# Fitting a helical minibinder to a Listeria UPF0310 protein

How does a helix cover a patch of aromatic and aliphatic side chains while also satisfying the charges around its rim? That was the problem posed by the UPF0310 protein HMPREF0556_10801 from Listeria grayi. Every structure and every effect on binding described here came from computation rather than experiment.

Target sequence: MMTKYWVGVASKNHVELGVDGGFSQLCHGKHAPLVRMKPGDFIFYYAPKVSLEGKESYQRIIALGKIVSEKPYQVSMGEDFHPYRKDVSFYHPEREVPLSELNQLAEWIEVRPRLRYGHFEISKSLFQAIGMLMFPSKKEK

Starting binder: VNISTAIFQLIMKVQQLEEDPDEEGIDKAERIVEDILKDASDELSEEQKKELQKLLKEIRELKKKAQ

The two are predicted to dock like this:
Amino acid sequence: MMTKYWVGVASKNHVELGVDGGFSQLCHGKHAPLVRMKPGDFIFYYAPKVSLEGKESYQRIIALGKIVSEKPYQVSMGEDFHPYRKDVSFYHPEREVPLSELNQLAEWIEVRPRLRYGHFEISKSLFQAIGMLMFPSKKEK
Amino acid sequence: VNISTAIFQLIMKVQQLEEDPDEEGIDKAERIVEDILKDASDELSEEQKKELQKLLKEIRELKKKAQ
């Protein structure tokens, strides 16, 4: 079974709720993006803004997680909002990766237009490149 | 040391070794995982322990193939 690597788009505050709660919620609570991700897949979160309602820019990848559950489940977040979620084991990053550093990666430039879709697959090599920026090695010469 | 950084670096090292096995690299990765499980066990969550044990199993499978 081939591991897949993903990017999800959510405001910083929404990503932080998911990190604290150990879950992924995508594309305004939709079911389909979660179904595509399987246990063992990895997801980076890109946060364009600090909050959904505000205008404060953030523009960085701020989280990495591994999908740990098979089936999406539904929660209630108010009378009319019942988003789908999947359980995720989040890593504790050394640093966030700003867009200026991401833009140095040729493979990022190729997929950057897909940010407007809110969830998309990336290559293993791009996963590794972003991961090295988020978790830099201290053993270099 | 950040435990998440150590685990992520091991994930990437195992991915590299799967493509281009190297006996010294495999042995080093095995020792690193064993040392974390032995020396830092009190700092590991249950999920981190499970992940490290899975990585160790994968490294040992690579070791068998390299021999």

The target offered F42, L64 and Y91 on strands, F127 and G131 on a helix, and F135 in a loop, bordered by K66, E94 and K124. The 67-residue binder laid helix 1 across this surface, while its helix 3 reached target K66 and Y91. Each design was made from the incumbent, the best so far, and compared with it.

## 1. F8P

Basically, F8P pushed predicted binding far downward. In binder helix 1, F8 had rested against target L64, F127, G131 and F135. Proline reached only Y91 and F135, and the pose shifted. Lacking a backbone NH, it probably disturbed the helix as well. The starting design remained the incumbent.

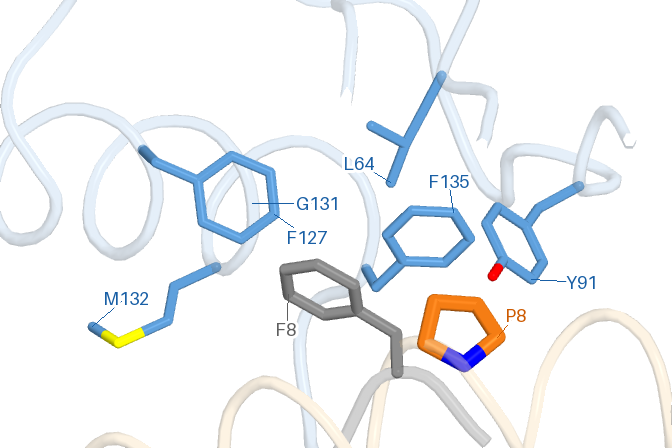
F8P near target L64, Y91, F127 and F135, with the old side chain gray, the new one orange and target residues blue. In every panel, a dashed line is a polar contact in that particular model; the description keeps to bonds found in a majority of the models.

## 2. F8M/K65E

Carrying F8M/K65E, the modelled complex appeared more stable and became the incumbent. Methionine kept target L64 and F135, exchanging F127 and G131 for Y91, while binder M12 picked up G131. A flexible chain may have fitted more easily than a ring. Binder position 65, in helix 3, made no steady contact, but neither change was tested alone.

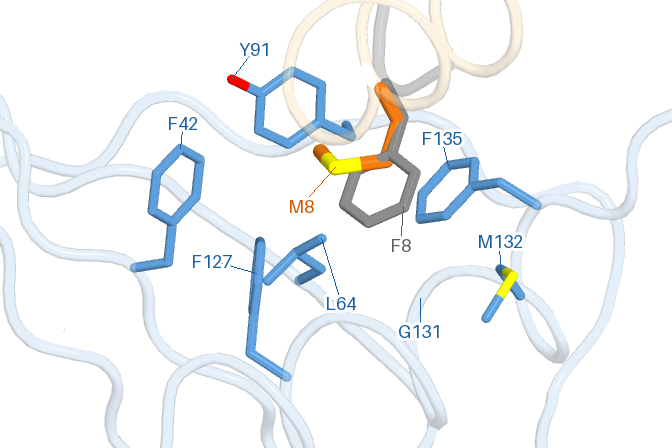
F8M with target L64, Y91, F127, G131 and F135.

## 3. T5D/I7P

Next to the incumbent, T5D/I7P was predicted to bind far worse, and no reliable pose emerged. Binder T5 had hydrogen-bonded to target E94 and touched F135; I7 only grazed Y91. Aspartate beside E94 could bring repulsion, and proline could break helix 1. Either might have sufficed.

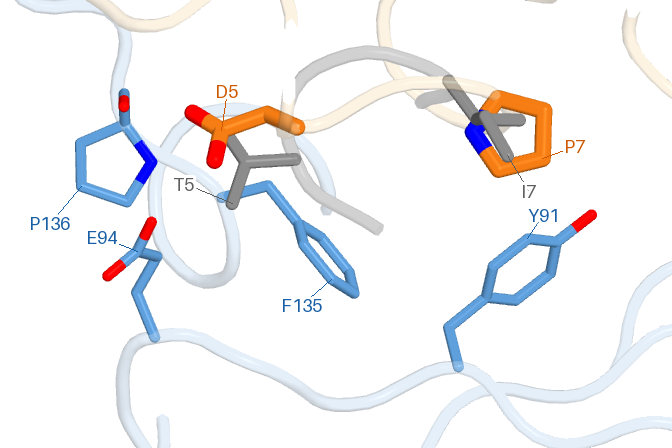
T5D/I7P laid onto the earlier pose, with target Y91, E94 and F135.

## 4. I11K/K28A

The predicted affinity of I11K/K28A came out far behind, with its placement uncertain. Binder I11 had packed against target F42, where a charge would presumably be costly to bury. Removing K28 from helix 2 should have eased repulsion from target K139, but any such benefit was hidden.

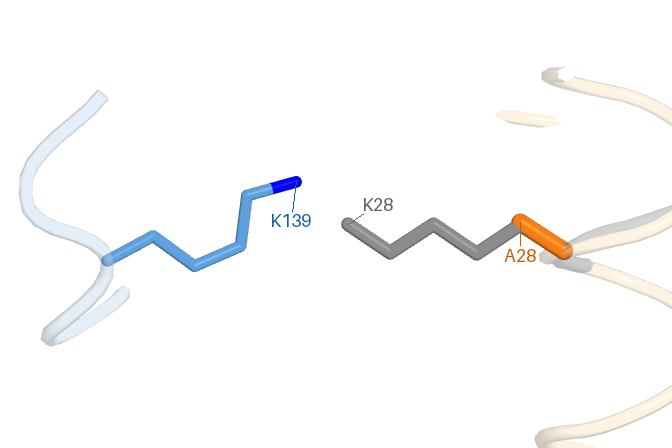
K28A laid onto the earlier pose, with target K139.

## 5. E47L/E51F

Incorporating E47L/E51F sharply reduced predicted affinity and left no trustworthy pose. In binder helix 3, E47 had only brushed target V68 and S89, whereas E51 formed a salt bridge with K66 and a hydrogen bond with Y91. Hydrophobic replacements could supply neither bond, a plausible cause.

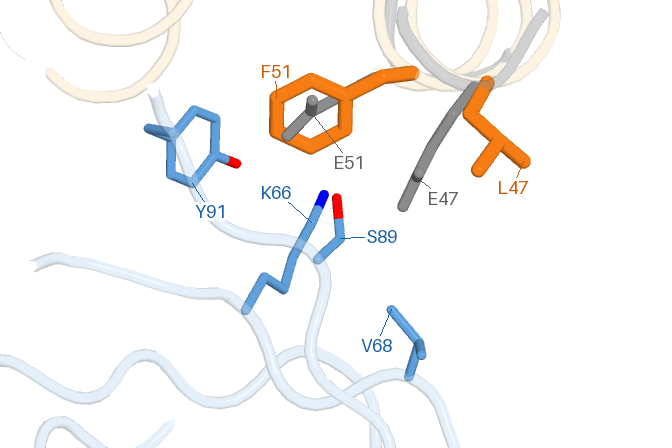
E47L/E51F laid onto the earlier pose, with target K66, V68, S89 and Y91.

## 6. N2Y/T5L/M8V

N2Y/T5L/M8V drove predicted binding steeply downward, and the binder could not be placed with confidence. Its loop residue N2 had hydrogen-bonded to target E94 and the H92 backbone, T5 to E94, and M8 had lain against L64, Y91 and F135. Lost polar contacts or valine's weak helix preference might have been responsible.

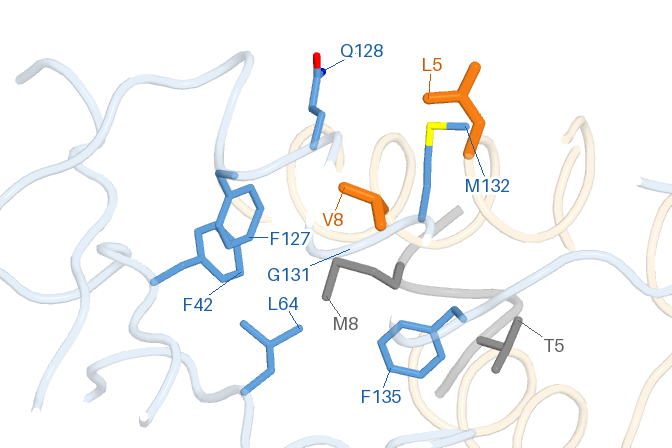
M8V and T5L with target F42, L64, F127 and F135.

## 7. Q9K

With Q9K, the modelled complex appeared more stable, making it the incumbent. In binder helix 1, glutamine had hydrogen-bonded to the target F135 backbone and touched S137. Lysine packed along F135 and E94 and formed a salt bridge with E94, so complementary charge was the likely gain. Binder N2 gave up its hydrogen bonds, while T5 found the target H92 backbone and M8 reached F42.

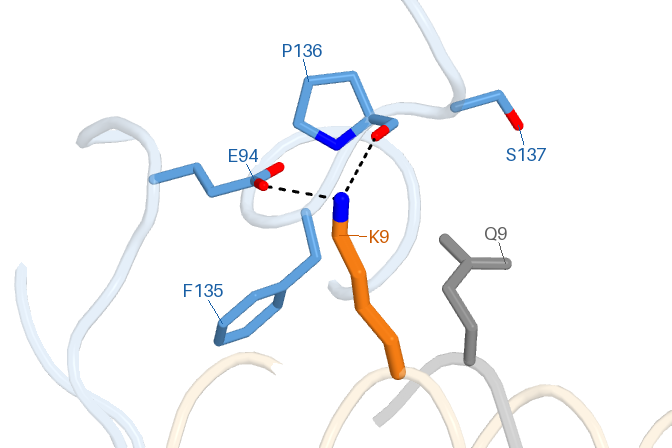
Q9K with target E94, F135, P136 and S137.

## 8. A6I/R31K/E47T

The A6I/R31K/E47T variant was predicted to bind about as well as the incumbent, which stayed. Binder positions 6 and 31 had no steady target contact. E47 had by now formed a salt bridge with target K66, yet threonine merely skimmed V68 and S89, suggesting that this bridge was dispensable.

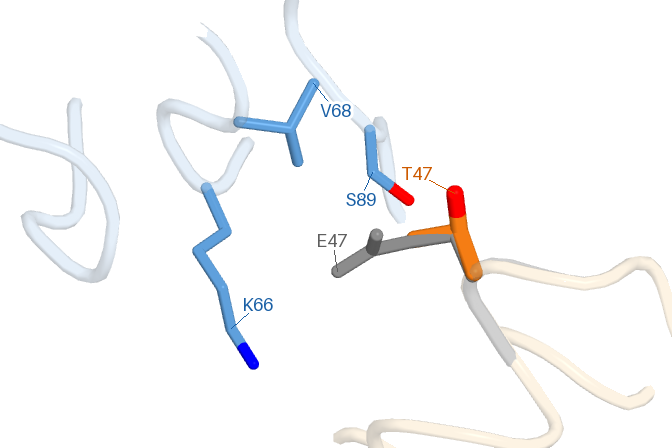
E47T with target K66, V68 and S89.

## 9. D27E/S41A

The computed affinity of D27E/S41A came out about even, and the changes were not kept. Both lay in binder helix 2 and made no lasting contact with the target before or after.

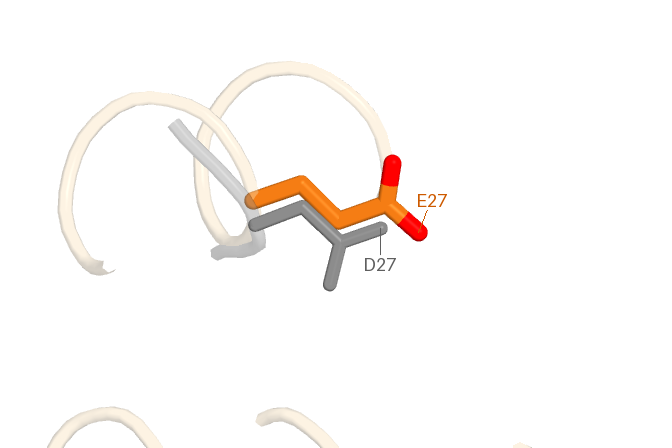
D27E, with no target residue close enough to be drawn.

## 10. Q15L/E51G

Incorporating Q15L/E51G greatly reduced predicted affinity, leaving the pose in doubt. Binder Q15, in helix 1, had hydrogen-bonded to target Y5 and Q128, and E51 had held K66 and Y91. Both lost their polar groups, and glycine may also have loosened helix 3.

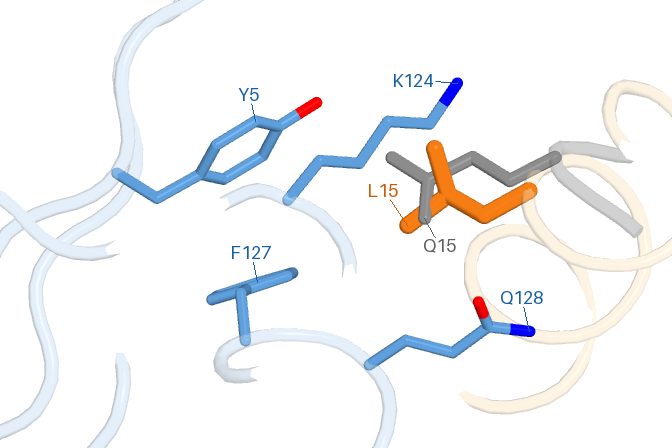
Q15L with target Y5, K124, F127 and Q128.

## 11. N2P/M12L/E43R

Basically, N2P/M12L/E43R pushed predicted binding upward, and all three entered the incumbent. In binder helix 1, leucine kept methionine's contacts with target G131 and F135 and added F127. Proline touched target H92 as asparagine had, and position 43 in helix 2 stayed clear. Snugger hydrophobic packing was an appealing explanation, though M12L was never isolated.

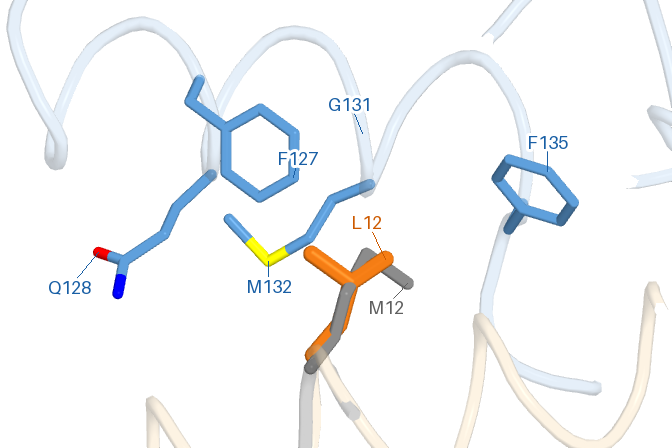
M12L with target F127, G131 and F135.

## 12. E47R

Carrying E47R, the modelled complex appeared about as stable as the incumbent, which was retained. Arginine kept the contact with target V68 but lost the K66 salt bridge. Even charge reversal was tolerated, perhaps because binder E51 still paired with that lysine.

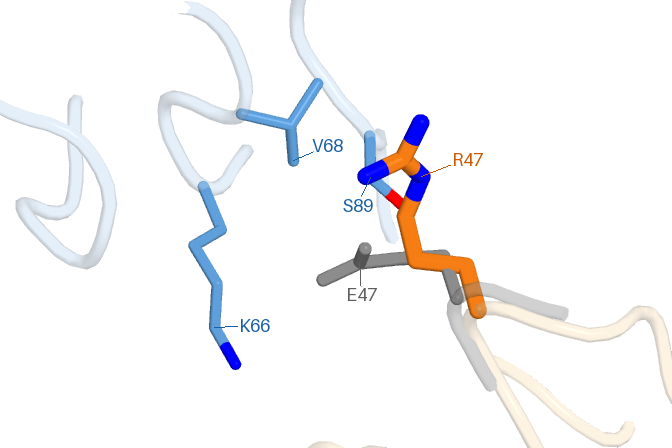
E47R with target K66, V68 and S89.

## 13. M8A

Next to the incumbent, M8A was predicted to bind about equally well and was not adopted. Alanine kept target Y91 and F135 but lost F42 and L64, while binder I7 settled against Y91. Bulk was apparently optional here, so the earlier proline more likely suffered from its backbone than its size.

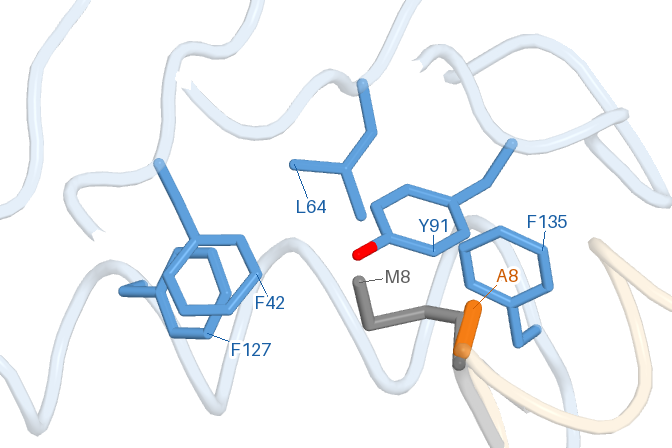
M8A with target F42, L64, Y91 and F135.

## 14. P2L/S4M/Q15Y

The predicted affinity of P2L/S4M/Q15Y came out far behind. Leucine lost proline's contact with target H92, and methionine, early in helix 1, kept Y91 but lost serine's hydrogen bond to the H92 backbone. Tyrosine still hydrogen-bonded to target Y5, though not Q128, and reached F127, which binder L12 relinquished. Weaker anchoring at H92 or crowding by the ring could have contributed.

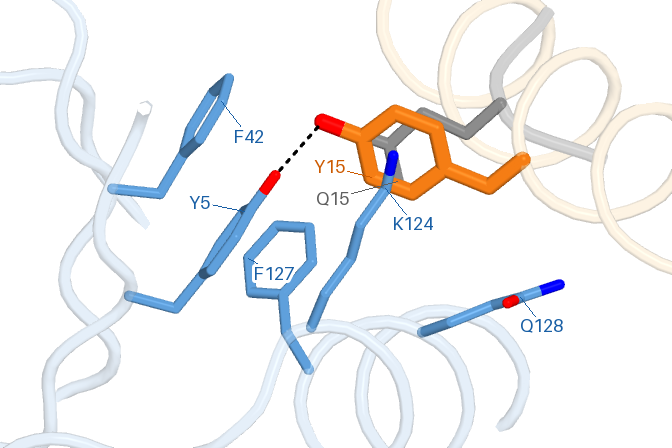
Q15Y with target Y5, K124, F127 and Q128.

## 15. S4N/K9N/L12I

Incorporating S4N/K9N/L12I cut predicted affinity heavily. The asparagines scarcely reached the target, forfeiting the H92 backbone hydrogen bond and the E94 salt bridge. Isoleucine traded target F127 and F135 for Q128 and M132, and binder E18 lost its salt bridge with target K124. Helix 1 seemed to loosen along its length, with no single change clearly to blame.

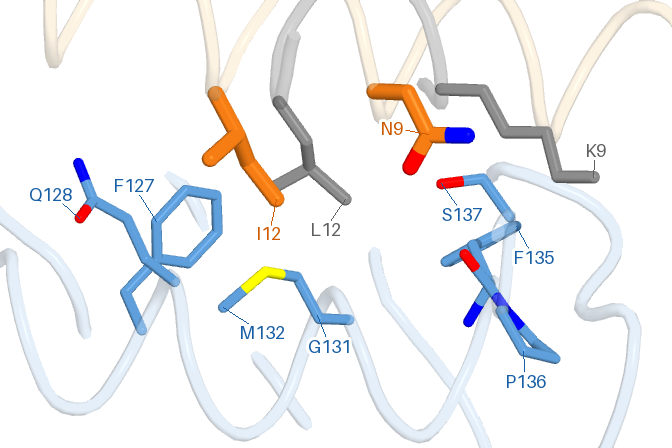
L12I and K9N with target F127, Q128, M132 and F135.

## 16. Q15M/K49R/Q53E

Q15M/K49R/Q53E left predicted binding essentially where it was, and the incumbent stood. Methionine replaced hydrogen bonds to target Y5 and Q128 with packing that extended to F127, again at binder L12's expense. The helix 3 changes made no steady contact. Packing could apparently substitute for polarity at position 15, casting more suspicion on E51G in design 10.

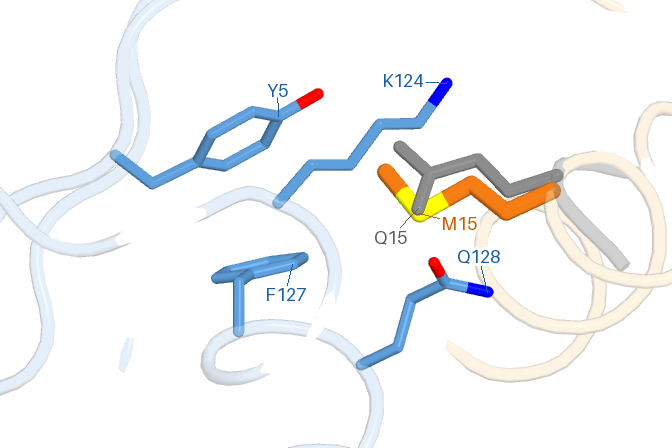
Q15M with target Y5, K124, F127 and Q128.

## 17. P2Q/E19S/E51Y

With P2Q/E19S/E51Y, the modelled complex appeared less stable. Glutamine still touched target H92, but serine lost binder E19's hydrogen bond to target Q128. Tyrosine leaned on target K66 with neither the salt bridge nor the Y91 hydrogen bond. Once more, a decline accompanied loss of the position 51 carboxylate, although other changes came with it.

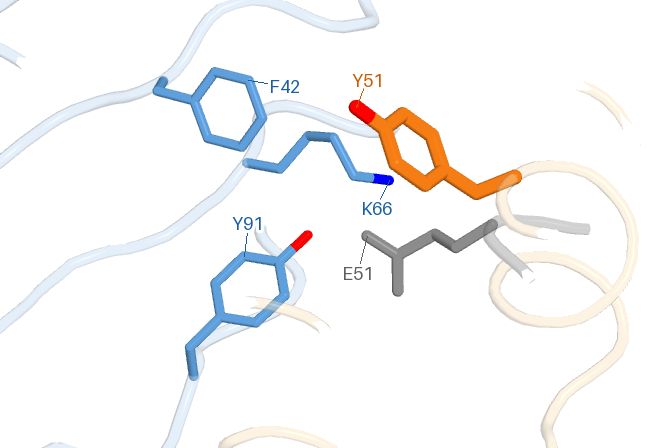
E51Y with target F42, K66 and Y91.

## 18. A6I/E51D

The A6I/E51D variant was predicted to bind about as well as the incumbent and did not replace it. Binder position 6 again stayed off the target. Aspartate preserved the bonds to target K66 and Y91, suggesting that the carboxylate mattered more than chain length.

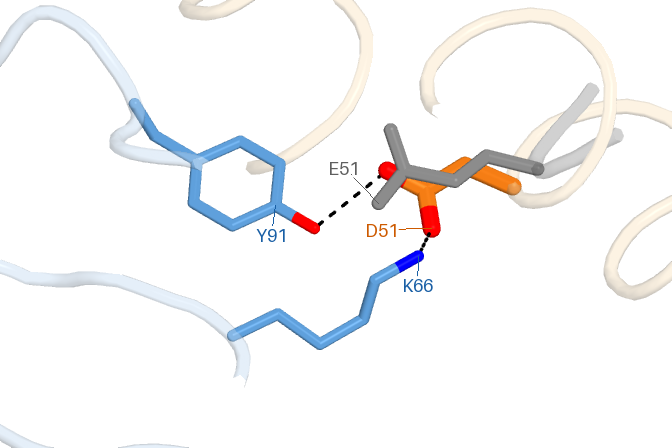
E51D with target K66 and Y91.

## 19. I7T/K9R/I11L

The computed affinity of I7T/K9R/I11L came out behind. Threonine, like isoleucine, hardly met target Y91. Arginine kept the E94 salt bridge but lost lysine's packing and its hydrogen bond to the target P136 backbone, while leucine kept F42 but lost Y91. These conservative changes seemed to preserve the chemistry while spoiling the fit.

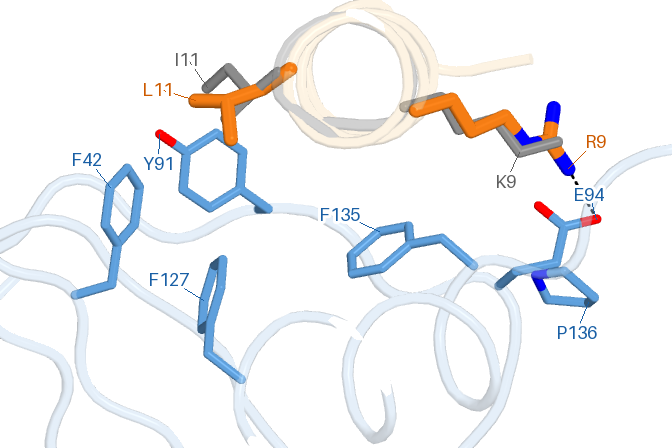
K9R and I11L with target F42, Y91, E94, F135 and P136.

## What the target wants

The best design was number 11, carrying N2P/F8M/Q9K/M12L/E43R/K65E. Its interface was confidently modelled, and it was predicted to bind far better than the start.

Final binder: VPISTAIMKLILKVQQLEEDPDEEGIDKAERIVEDILKDASDRLSEEQKKELQKLLKEIRELKKEAQ

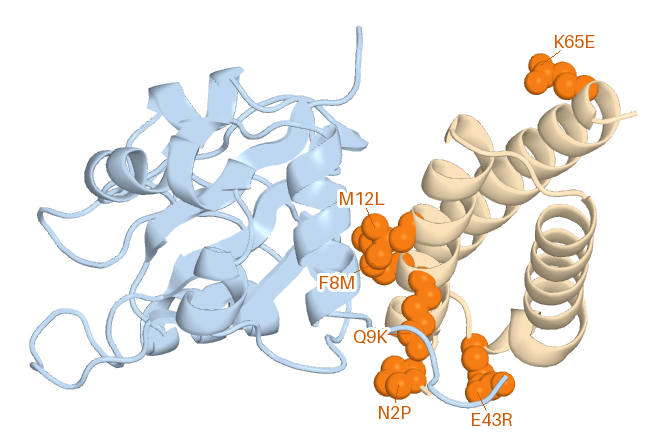
The final complex, with the target pale blue, the binder pale orange and side chains that differ from the start as orange spheres.

The predictions favored an unbroken helix 1 with a hydrophobic face: binder I11 against target F42 and Y91, L12 against F127, G131 and F135, and methionine or alanine at position 8. Around it, they favored lysine at binder position 9 for target E94, the only gain traced to a single change, and glutamate or aspartate at 51 for target K66 and Y91. Small hydroxyl side chains at binder positions 4 and 5 suited the target H92 backbone. Binder position 15 accepted glutamine or methionine, and 47 was permissive.

The predictions argued against proline within helix 1, charge at binder position 11, an acid at 5 beside target E94, and removal of the carboxylate at 51. Most of those warnings rested on combined changes and remain inferences.